Designing a small helical binder for a Sphingomonadaceae lysozyme

How does a small helical protein grip a surface made largely of loops? This site on a lysozyme from Sphingomonadaceae mixes glycine-rich turns, which offer little but backbone, with hydrophobic side chains and scattered charges. A binder has to cover the greasy parts while satisfying the polar groups it buries. Every structure and binding effect here is computed; none comes from a measurement.

The target sequence: MAASKKTLAGVLGSAALAALTMAGLTSWEGKRNVAYRDIVGIVTACRGTTKGVEMGRVYTDAQCDAMDSASAIEHAEGVRRCTPALTGNQLVAAVLLTYNIGVGRVGGGGYCGSTAARRFNAGDLRGGCEAFRLWNRAGGRVVQGLVNRREYERRLCLTGL

The starting minibinder, 78 residues in three helices: MTPLERLRAFLRRRREKYRAALEALAREAYPDMSPALQRLADALFRDFLRARGEDPDEVPDDNALIFYRRVRRVLAEE

Modelled complex:
């Protein structure tokens, strides 16, 4: 009856891809060991985990590592649901993008409703990677930090193509 | 009341004013929206900040993406 534990390496296909994902999250996602409320008031900790997070708690680095890995698995599963043929560096890059813009749904917003996802599903890997650039705005204007992050994600996505 | 319940109540009170933005946020990725729709979505975010007693000019712009993700979550649960 015990269910197999998913690992990020298992979901992504290798330990190297898991390491690349965690390196990208370290580069682009802030980390807070102390629980806080996000802009809507949702209790959040570590690199954006909300499930099971309690206000007033301080999470150790080891706890954050486990929570961040679990979150990365959930995001990767979301990416794979709407772009099931995506693998390798393209999958890793899409997971990193999705951390920022959300998983969403096909026919809706977020990654799954994005131009990138549509291009990946049509077999256009390069065009999908290039479409990451579209996600460079917030508050009605281009934000340089998003431009920089999208360029990192795009370059990773193109690697090996 | 949970944060998502508060967000839902806020959106319900603003549904008529921001109808186009809410429909687009439910259907489309933000950067795929027309500039006019993007401005309505941004206005919704600024209205949310004011309703919470926050100065929209003092909140970093990247919080808008978090807000849009939460709005989409609430809309999907309807």
């Amino acid at each position: 009856m015990a269910a197999s534990k998913k690992t990020l390496a298992g979901v992504l296909g290798s330990a190297a891809l898991a390491a690349l994902t965690m390196a990208g999250l370290t580069s682009w996602e802030g980390k807070r060991n102390v629980a806080y409320r996000d802009i809507v008031g949702i209790v959040t900790a570590c690199r954006g985990t909300t499930k099971g997070v309690e206000m007033g708690r301080v999470y150790t680095d080891a706890q954050c590592d486990a929570m961040d890995s679990a979150s990365a698995i959930e995001h990767a599963e979301g990416v794979r649901r709407c772009t099931p043929a995506l693998t390798g560096n393209q999958l890793v890059a899409a997971v990193l993008l999705t951390y920022n813009i959300g998983v969403g749904r096909v026919g809706g917003g977020g990654y799954c409703g994005s131009t990138a996802a549509r291009r990946f599903n049509a077999g256009d890997l390069r065009g999908g990677c290039e479409a990451f650039r579209l996600w460079n705005r917030a508050g009605g204007r281009v934000v340089q930090g998003l431009v920089n992050r999208r360029e990192y994600e795009r370059r990773l996505c193109l690697t090996g193509l | 009341m949970t944060p998502l319940e508060r967000l839902r109540a806020f959106l319900r009170r603003r549904r008529e004013k921001y109808r186009a933005a809410l429909e687009a946020l439910a259907r489309e990725a933000y950067p795929d929206m027309s500039p006019a729709l993007q401005r309505l979505a941004d206005a919704l975010f600024r209205d949310f900040l004011r309703a919470r007693g926050e100065d929209p000019d003092e909140v970093p712009d990247d919080n808008a993406l978090i807000f849009y993700r939460r709005v989409r979550r609430v809309l999907a649960e309807e």

Mutations always belong to the binder. Each candidate is built on the current lead, initially the starting design, and compared with it.

Q: Can you tell whether R27->E + Q38->L + R72->A damages the interface?

A: Yes, predicted binding suffers badly, and no reliable placement emerges. In the lead, R27 makes a backbone hydrogen bond with target G108, Q38 grazes target R137, and R72 hydrogen-bonds to the backbone of target I101. Alanine cannot supply that last bond, but any of the mutations could be responsible.

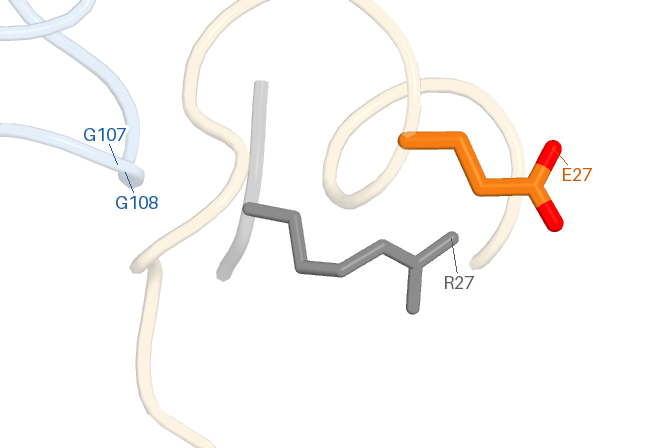
R27->E laid onto the lead's pose near target G107 and G108, with the old side chain gray, the new one orange and target residues blue. Throughout, dashed lines are the polar contacts of just the one model drawn; the text goes by what most predictions agree on, which may be fewer bonds.

Q: Might the L25->R + D42->N + F67->L variant be expected to bind more poorly?

A: Yes, much poorer binding is expected, with no dependable pose. The lead's D42, in helix 2, rests on target G139 and G140 and hydrogen-bonds to the latter's backbone. L25 and F67 hardly reach the target, so replacing them may disturb the binder's own packing.

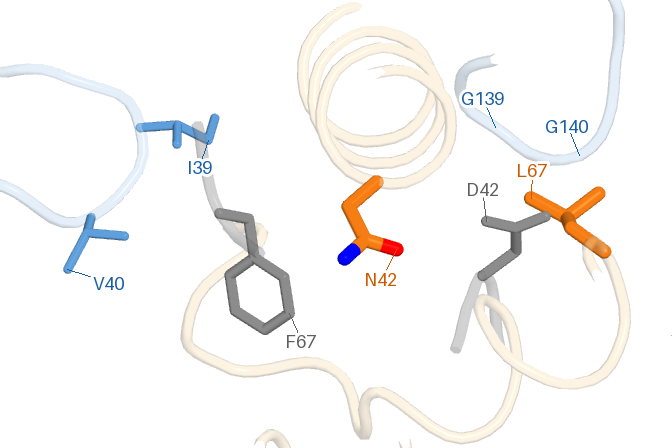
D42->N and F67->L laid onto the lead's pose, with target I39, V40, G139 and G140.

Q: Say we engineer in P3->I + Y30->L + N63->V. Gain, loss or no real change?

A: A large predicted loss, leaving the complex uncertain. In the lead, P3 lies against target V40, G41 and I42, Y30 skims target W135, and N63 meets target I39. Aliphatic replacements sound suitable for such neighbors, so the contacts offer no clear explanation.

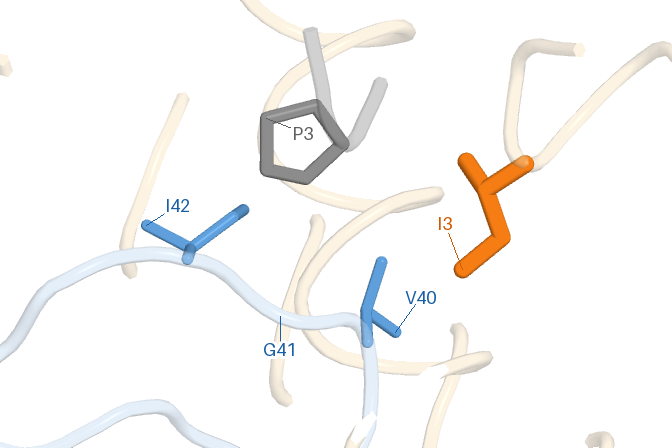
P3->I laid onto the lead's pose beside target V40, G41 and I42.

Q: Suppose P3->F + D42->H + N63->W were present. Would this be a poorer binder?

A: Yes, far poorer by prediction, and its position cannot be trusted. All these sites already touch the target, and each receives an aromatic ring. Crowding around target I39 to I42 is plausible but unproven.

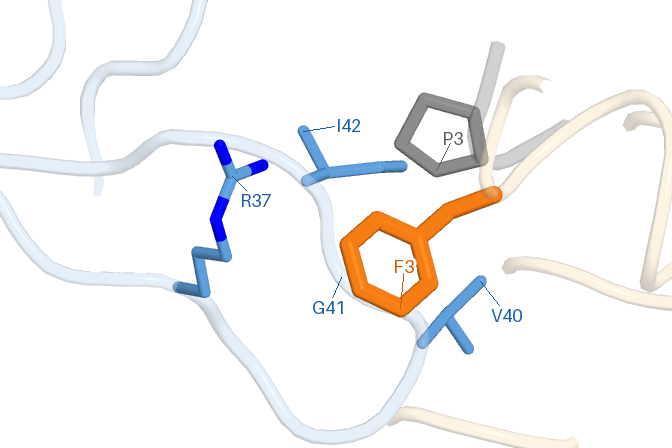
P3->F laid onto the lead's pose near target R37, V40, G41 and I42.

Q: Is D42->E + R69->N harmful or helpful?

A: Harmful, the prediction says. E42 trades the contacts with target G139 and G140 for a salt bridge to target R141. In helix 3, the shorter N69 loses arginine's hydrogen bond to the backbone of target Y99 and only brushes target N100 and I101. Binder R27 and R72 lose their hydrogen bonds too, and the new ion pair apparently cannot compensate.

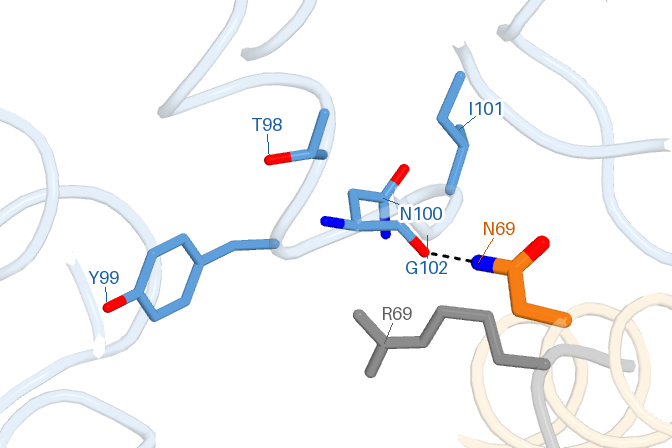
R69->N beside target T98, Y99, N100, I101 and G102.

Q: Is the L7->V + A29->L variant worse at binding than the current lead?

A: Yes, it is modelled as far worse, without a credible pose. The lead's L7 touches target V40, while A29, in the loop after helix 1, sits against target W135. Leucine may be too bulky there, and valine both shortens the side chain at 7 and favors helix less.

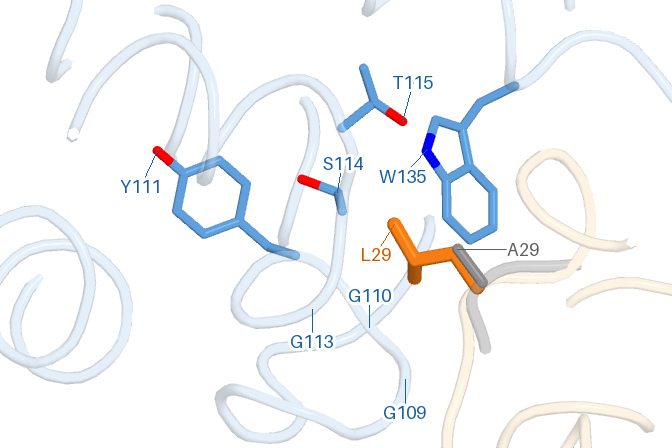
A29->L among target G109, G110, Y111, G113, S114, T115 and W135.

Q: Would you say A29->G + D42->P + D61->N damages the interface?

A: Yes, binding likely suffers severely, and the placement is unresolved. Glycine removes the methyl group facing target W135, proline can disrupt helix 2, and asparagine lacks the charge that pairs D61 with target R141. Each is a possible cause.

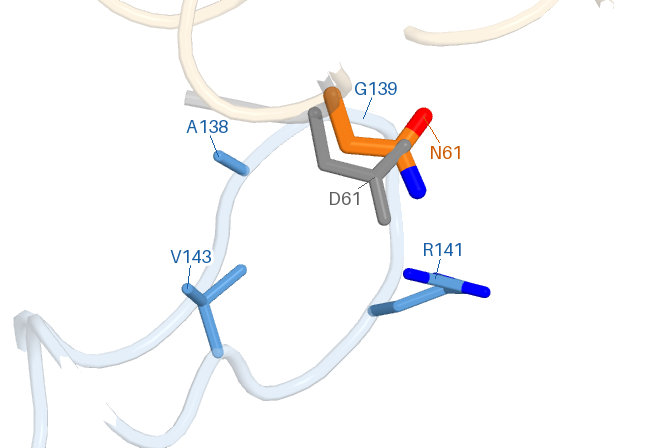
D61->N near target A138, G139, R141 and V143.

Q: Should we expect A26->E + L65->F to weaken binding?

A: No; it should bind better. In helix 3, L65 contacts target L146, whereas F65 also reaches target N100, I101 and W135. Binder Y30 settles against that tryptophan too, although P3 and L7 slip off target V40 and R27 loses its backbone bond. E26 only skirts target R105 and the nearby glycines. A ring filling a largely hydrophobic hollow is the likeliest explanation, though it is not tested alone. Both mutations enter the current lead.

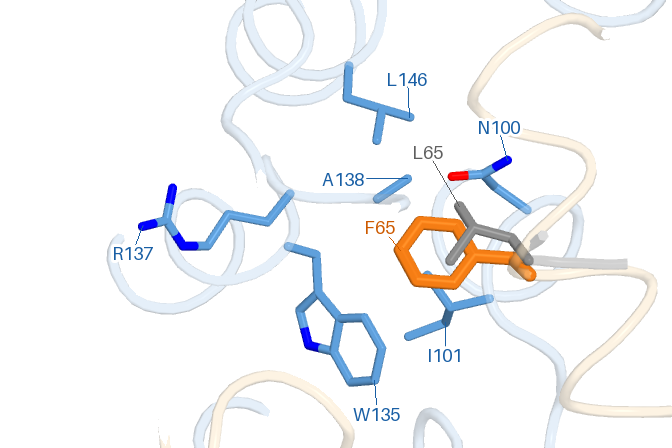
L65->F among target N100, I101, W135, R137, A138 and L146.

Q: Say we introduce E28->Q + E54->R + R70->Y. Does binding gain, lose or stay level?

A: It gains, by prediction. Y70 gives up arginine's salt bridge with target D38 but keeps contact with target V40 and I42, nonpolar partners that suit a ring. Q28 remains at the fringe of target G108 and G109, and R54 just reaches target I39. Binder D62 and N63 gain contacts with target L146 and I39, respectively. Better packing or reduced negative charge could contribute. All three mutations are carried forward.

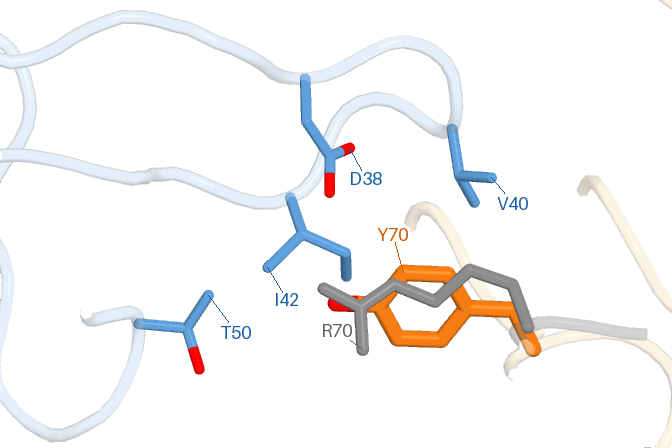
R70->Y with target D38, V40, I42 and T50.

Q: Suppose the lead carried D61->T + R69->A. Would it become a poorer binder?

A: No, it is predicted to be about as good, and the lead stays. T61 rests on target A138, surrendering the salt bridge to target R141. A69 loses steady contact, where arginine in this lead hydrogen-bonds to the backbone of target N100. Those polar links seem dispensable here, perhaps because water competes well for them.

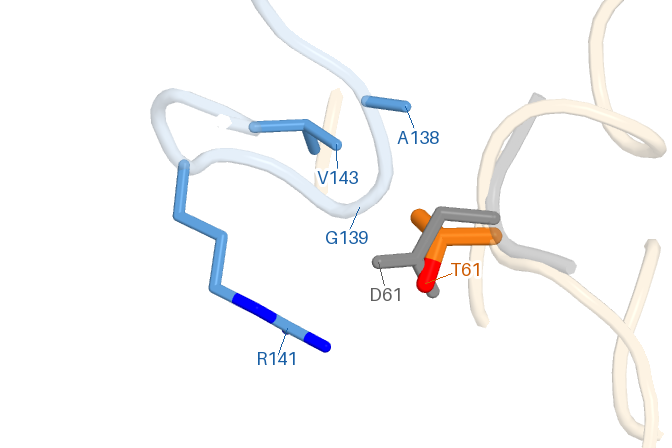
D61->T beside target A138, G139, R141 and V143.

Q: Does A29->S + P31->A + F65->D help or harm?

A: It does great harm in the model. S29 adds hydrogen bonds to the backbone of target G110, G113 and S114, and A31 retains proline's contacts with target L134 and W135. D65, however, loses target W135 and L146 and scarcely meets target N100 and I101. Exchanging a well-packed ring for a small charged group probably costs more than those bonds repay.

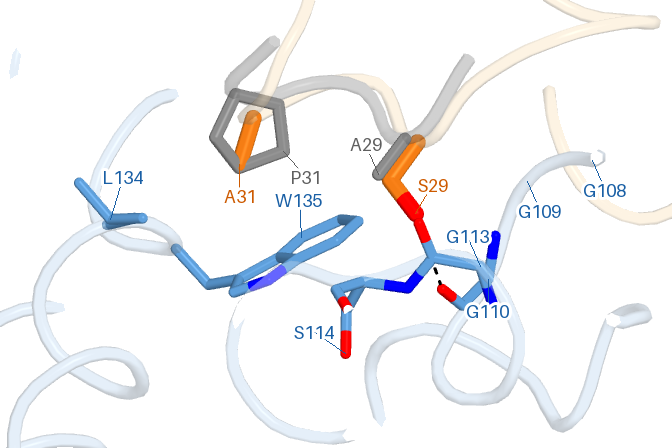
A29->S and P31->A with target G108, G109, G110, G113, S114, L134 and W135.

Q: Does L7->E + F65->Y + Y70->I bind worse than the current lead?

A: Yes, far worse, as computed. E7 presses on target V40, which leucine only grazes. Y65 keeps target I101, W135 and L146, loses target N100 and hydrogen-bonds to the backbone of target R137. I70 retains target V40 and I42. The contacts do not explain so large a drop; putting a charge at hydrophobic position 7, or burying a hydroxyl at 65, might.

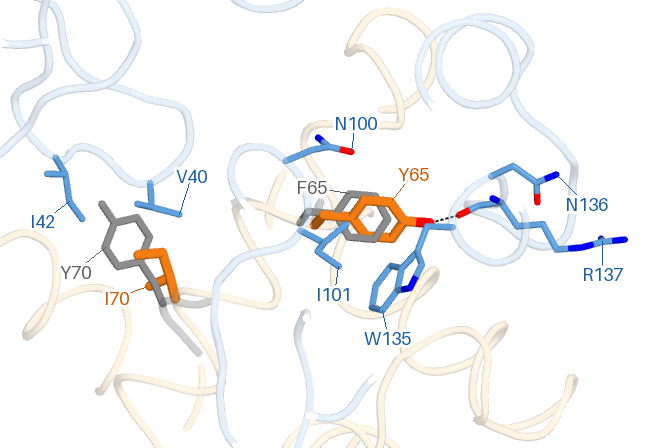
F65->Y and Y70->I with target V40, I42, N100, I101, W135, N136 and R137.

Q: Can you tell whether P3->I + E26->S + D42->H hurts the interface?

A: Binding likely holds, and the lead is unchanged. I3 adds target V40 to proline's contacts, S26 swaps a backbone hydrogen bond with target R105 for one with target G109, and H42 stays against target G139. P3->I and D42->H both appear in earlier heavy losses, a warning against blaming one member of a group.

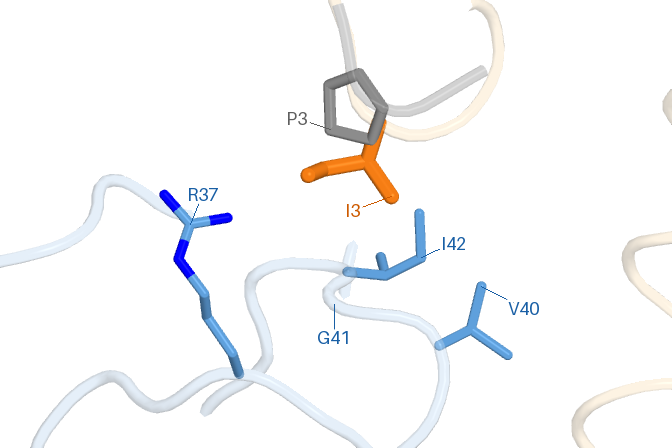
P3->I near target R37, V40, G41 and I42.

Q: Might L7->V + D62->F be expected to bind more poorly?

A: Yes, far poorer binding is expected. V7 now contacts target V40, and F62 keeps target L146 but loses aspartate's hydrogen bond to target N100. That bond may matter. Yet every candidate altering L7 fares badly, even when it adds contact, suggesting that leucine might support the binder's fold.

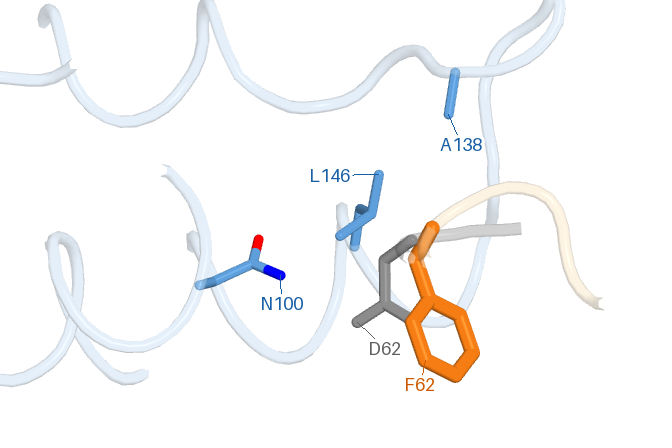
D62->F beside target N100, A138 and L146.

Q: Say we make E26->S + R52->Y + R54->D. Gain, loss or no real change?

A: A steep predicted loss, with no convincing pose. In the lead, E26 hydrogen-bonds through backbone with target R105, and both arginines hover near target I39. Since S26 is tolerated in another combination, suspicion falls on the arginine replacements. They make this region more negative near target D38, though repulsion is only a guess.

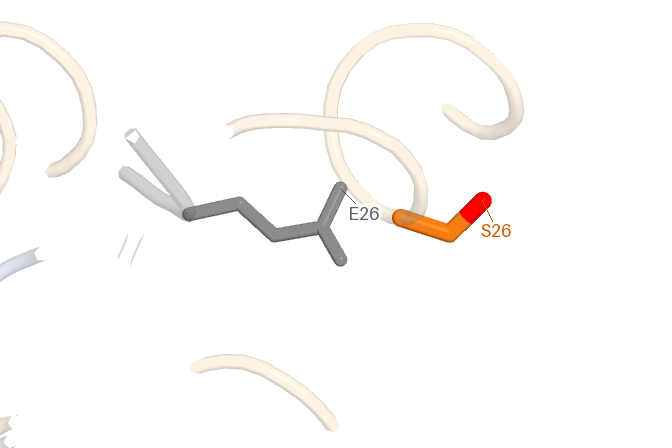
E26->S laid onto the lead's pose, with no target residue close enough to draw.

Q: Suppose L4->M + A29->E + D42->A were present. Would binding be poorer?

A: Yes, poorer by prediction. M4 still meets target I42, and A42 still meets target G139. E29 gains hydrogen bonds to target T115 and W135 but loses the backbone bond that A29 makes with target G108 in this lead. Squeezing in a carboxylate may cost more in lost hydration and loop adjustment than it earns.

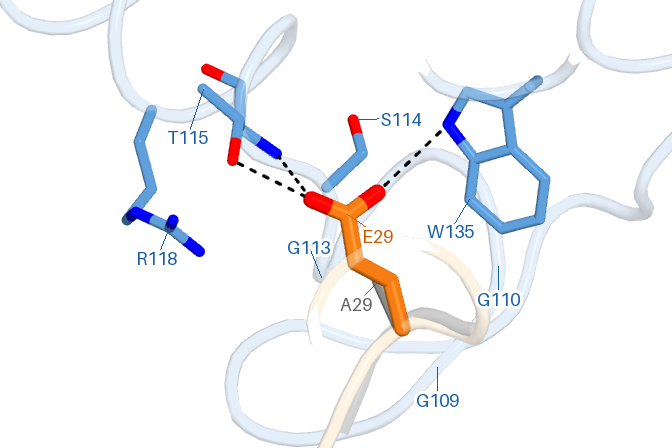
A29->E among target G109, G110, G113, S114, T115, R118 and W135.

Q: Is I66->L + R72->S helpful or harmful?

A: Neither, the prediction suggests, so the lead stands. L66 preserves the hydrophobic contact with target I39 and adds target D38. S72 lets go of target G109, and binder D61 exchanges its salt bridge for a hydrogen bond to the backbone of target G145. Arginine at 72 appears unnecessary in this setting.

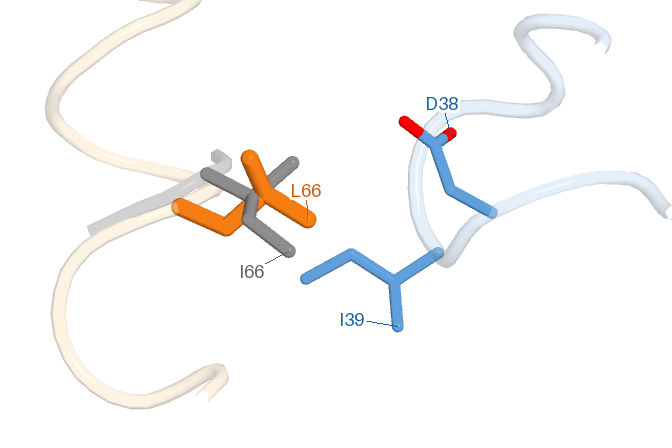
I66->L beside target D38 and I39.

Q: Is the Q28->K + D62->H + F65->N variant a worse binder than the current lead?

A: Yes, it is predicted to be worse. K28 remains peripheral, near target G108 and G109. H62 loses the hydrogen bond to target N100 and most contact with target L146. N65 makes its own bond to target N100 but abandons target I101, W135 and L146. Polar bonding seems a poor substitute for that hydrophobic coverage.

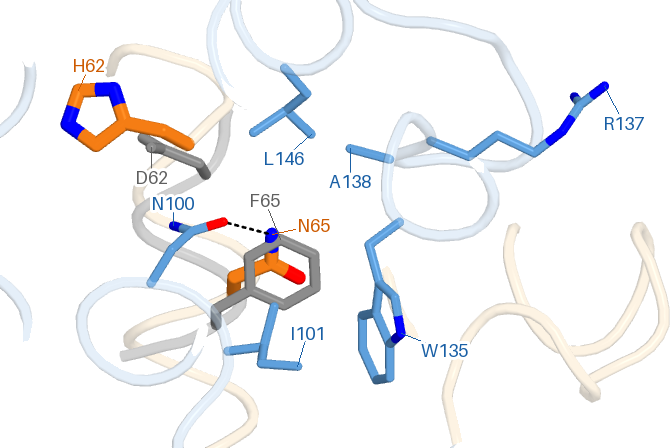
F65->N and D62->H with target N100, I101, W135, R137, A138 and L146.

The best design overall carries A26->E + L65->F and E28->Q + E54->R + R70->Y. It is predicted to bind far better than the start, with a confidently modelled interface.

Its sequence: MTPLERLRAFLRRRREKYRAALEALERQAYPDMSPALQRLADALFRDFLRARGRDPDEVPDDNAFIFYRYVRRVLAEE

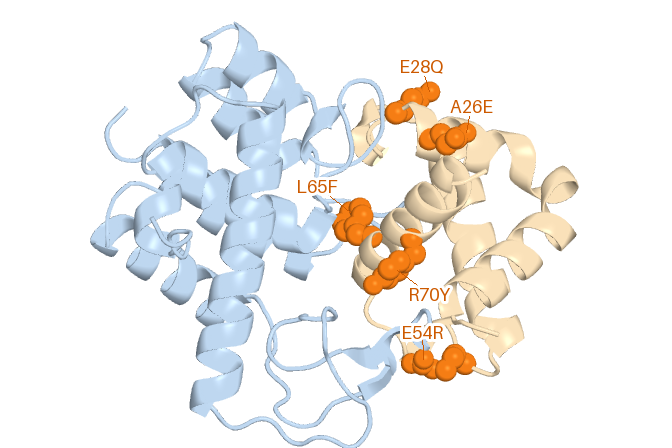
The whole final complex, with the target pale blue, the binder pale orange and side chains that differ from the start as orange spheres.

What, then, does this target want? The predictions favor hydrophobic coverage from helix 3: phenylalanine at binder 65 against target I101, W135 and L146, tyrosine at 70 over target V40 and I42, and isoleucine or leucine at 66 against target I39. They favor aspartate at binder 62 beside target N100, and a loop that presents a small alanine at 29, followed by Y30 and P31, to target W135. Binder positions 3, 26, 61, 69 and 72 can accept some substitutions.

Since mutations always come in groups, these preferences remain inferences. The predictions argue against replacing binder L7 or A29, stripping the arginines at 52 and 54, and putting polar groups at 65, even for the sake of an extra hydrogen bond.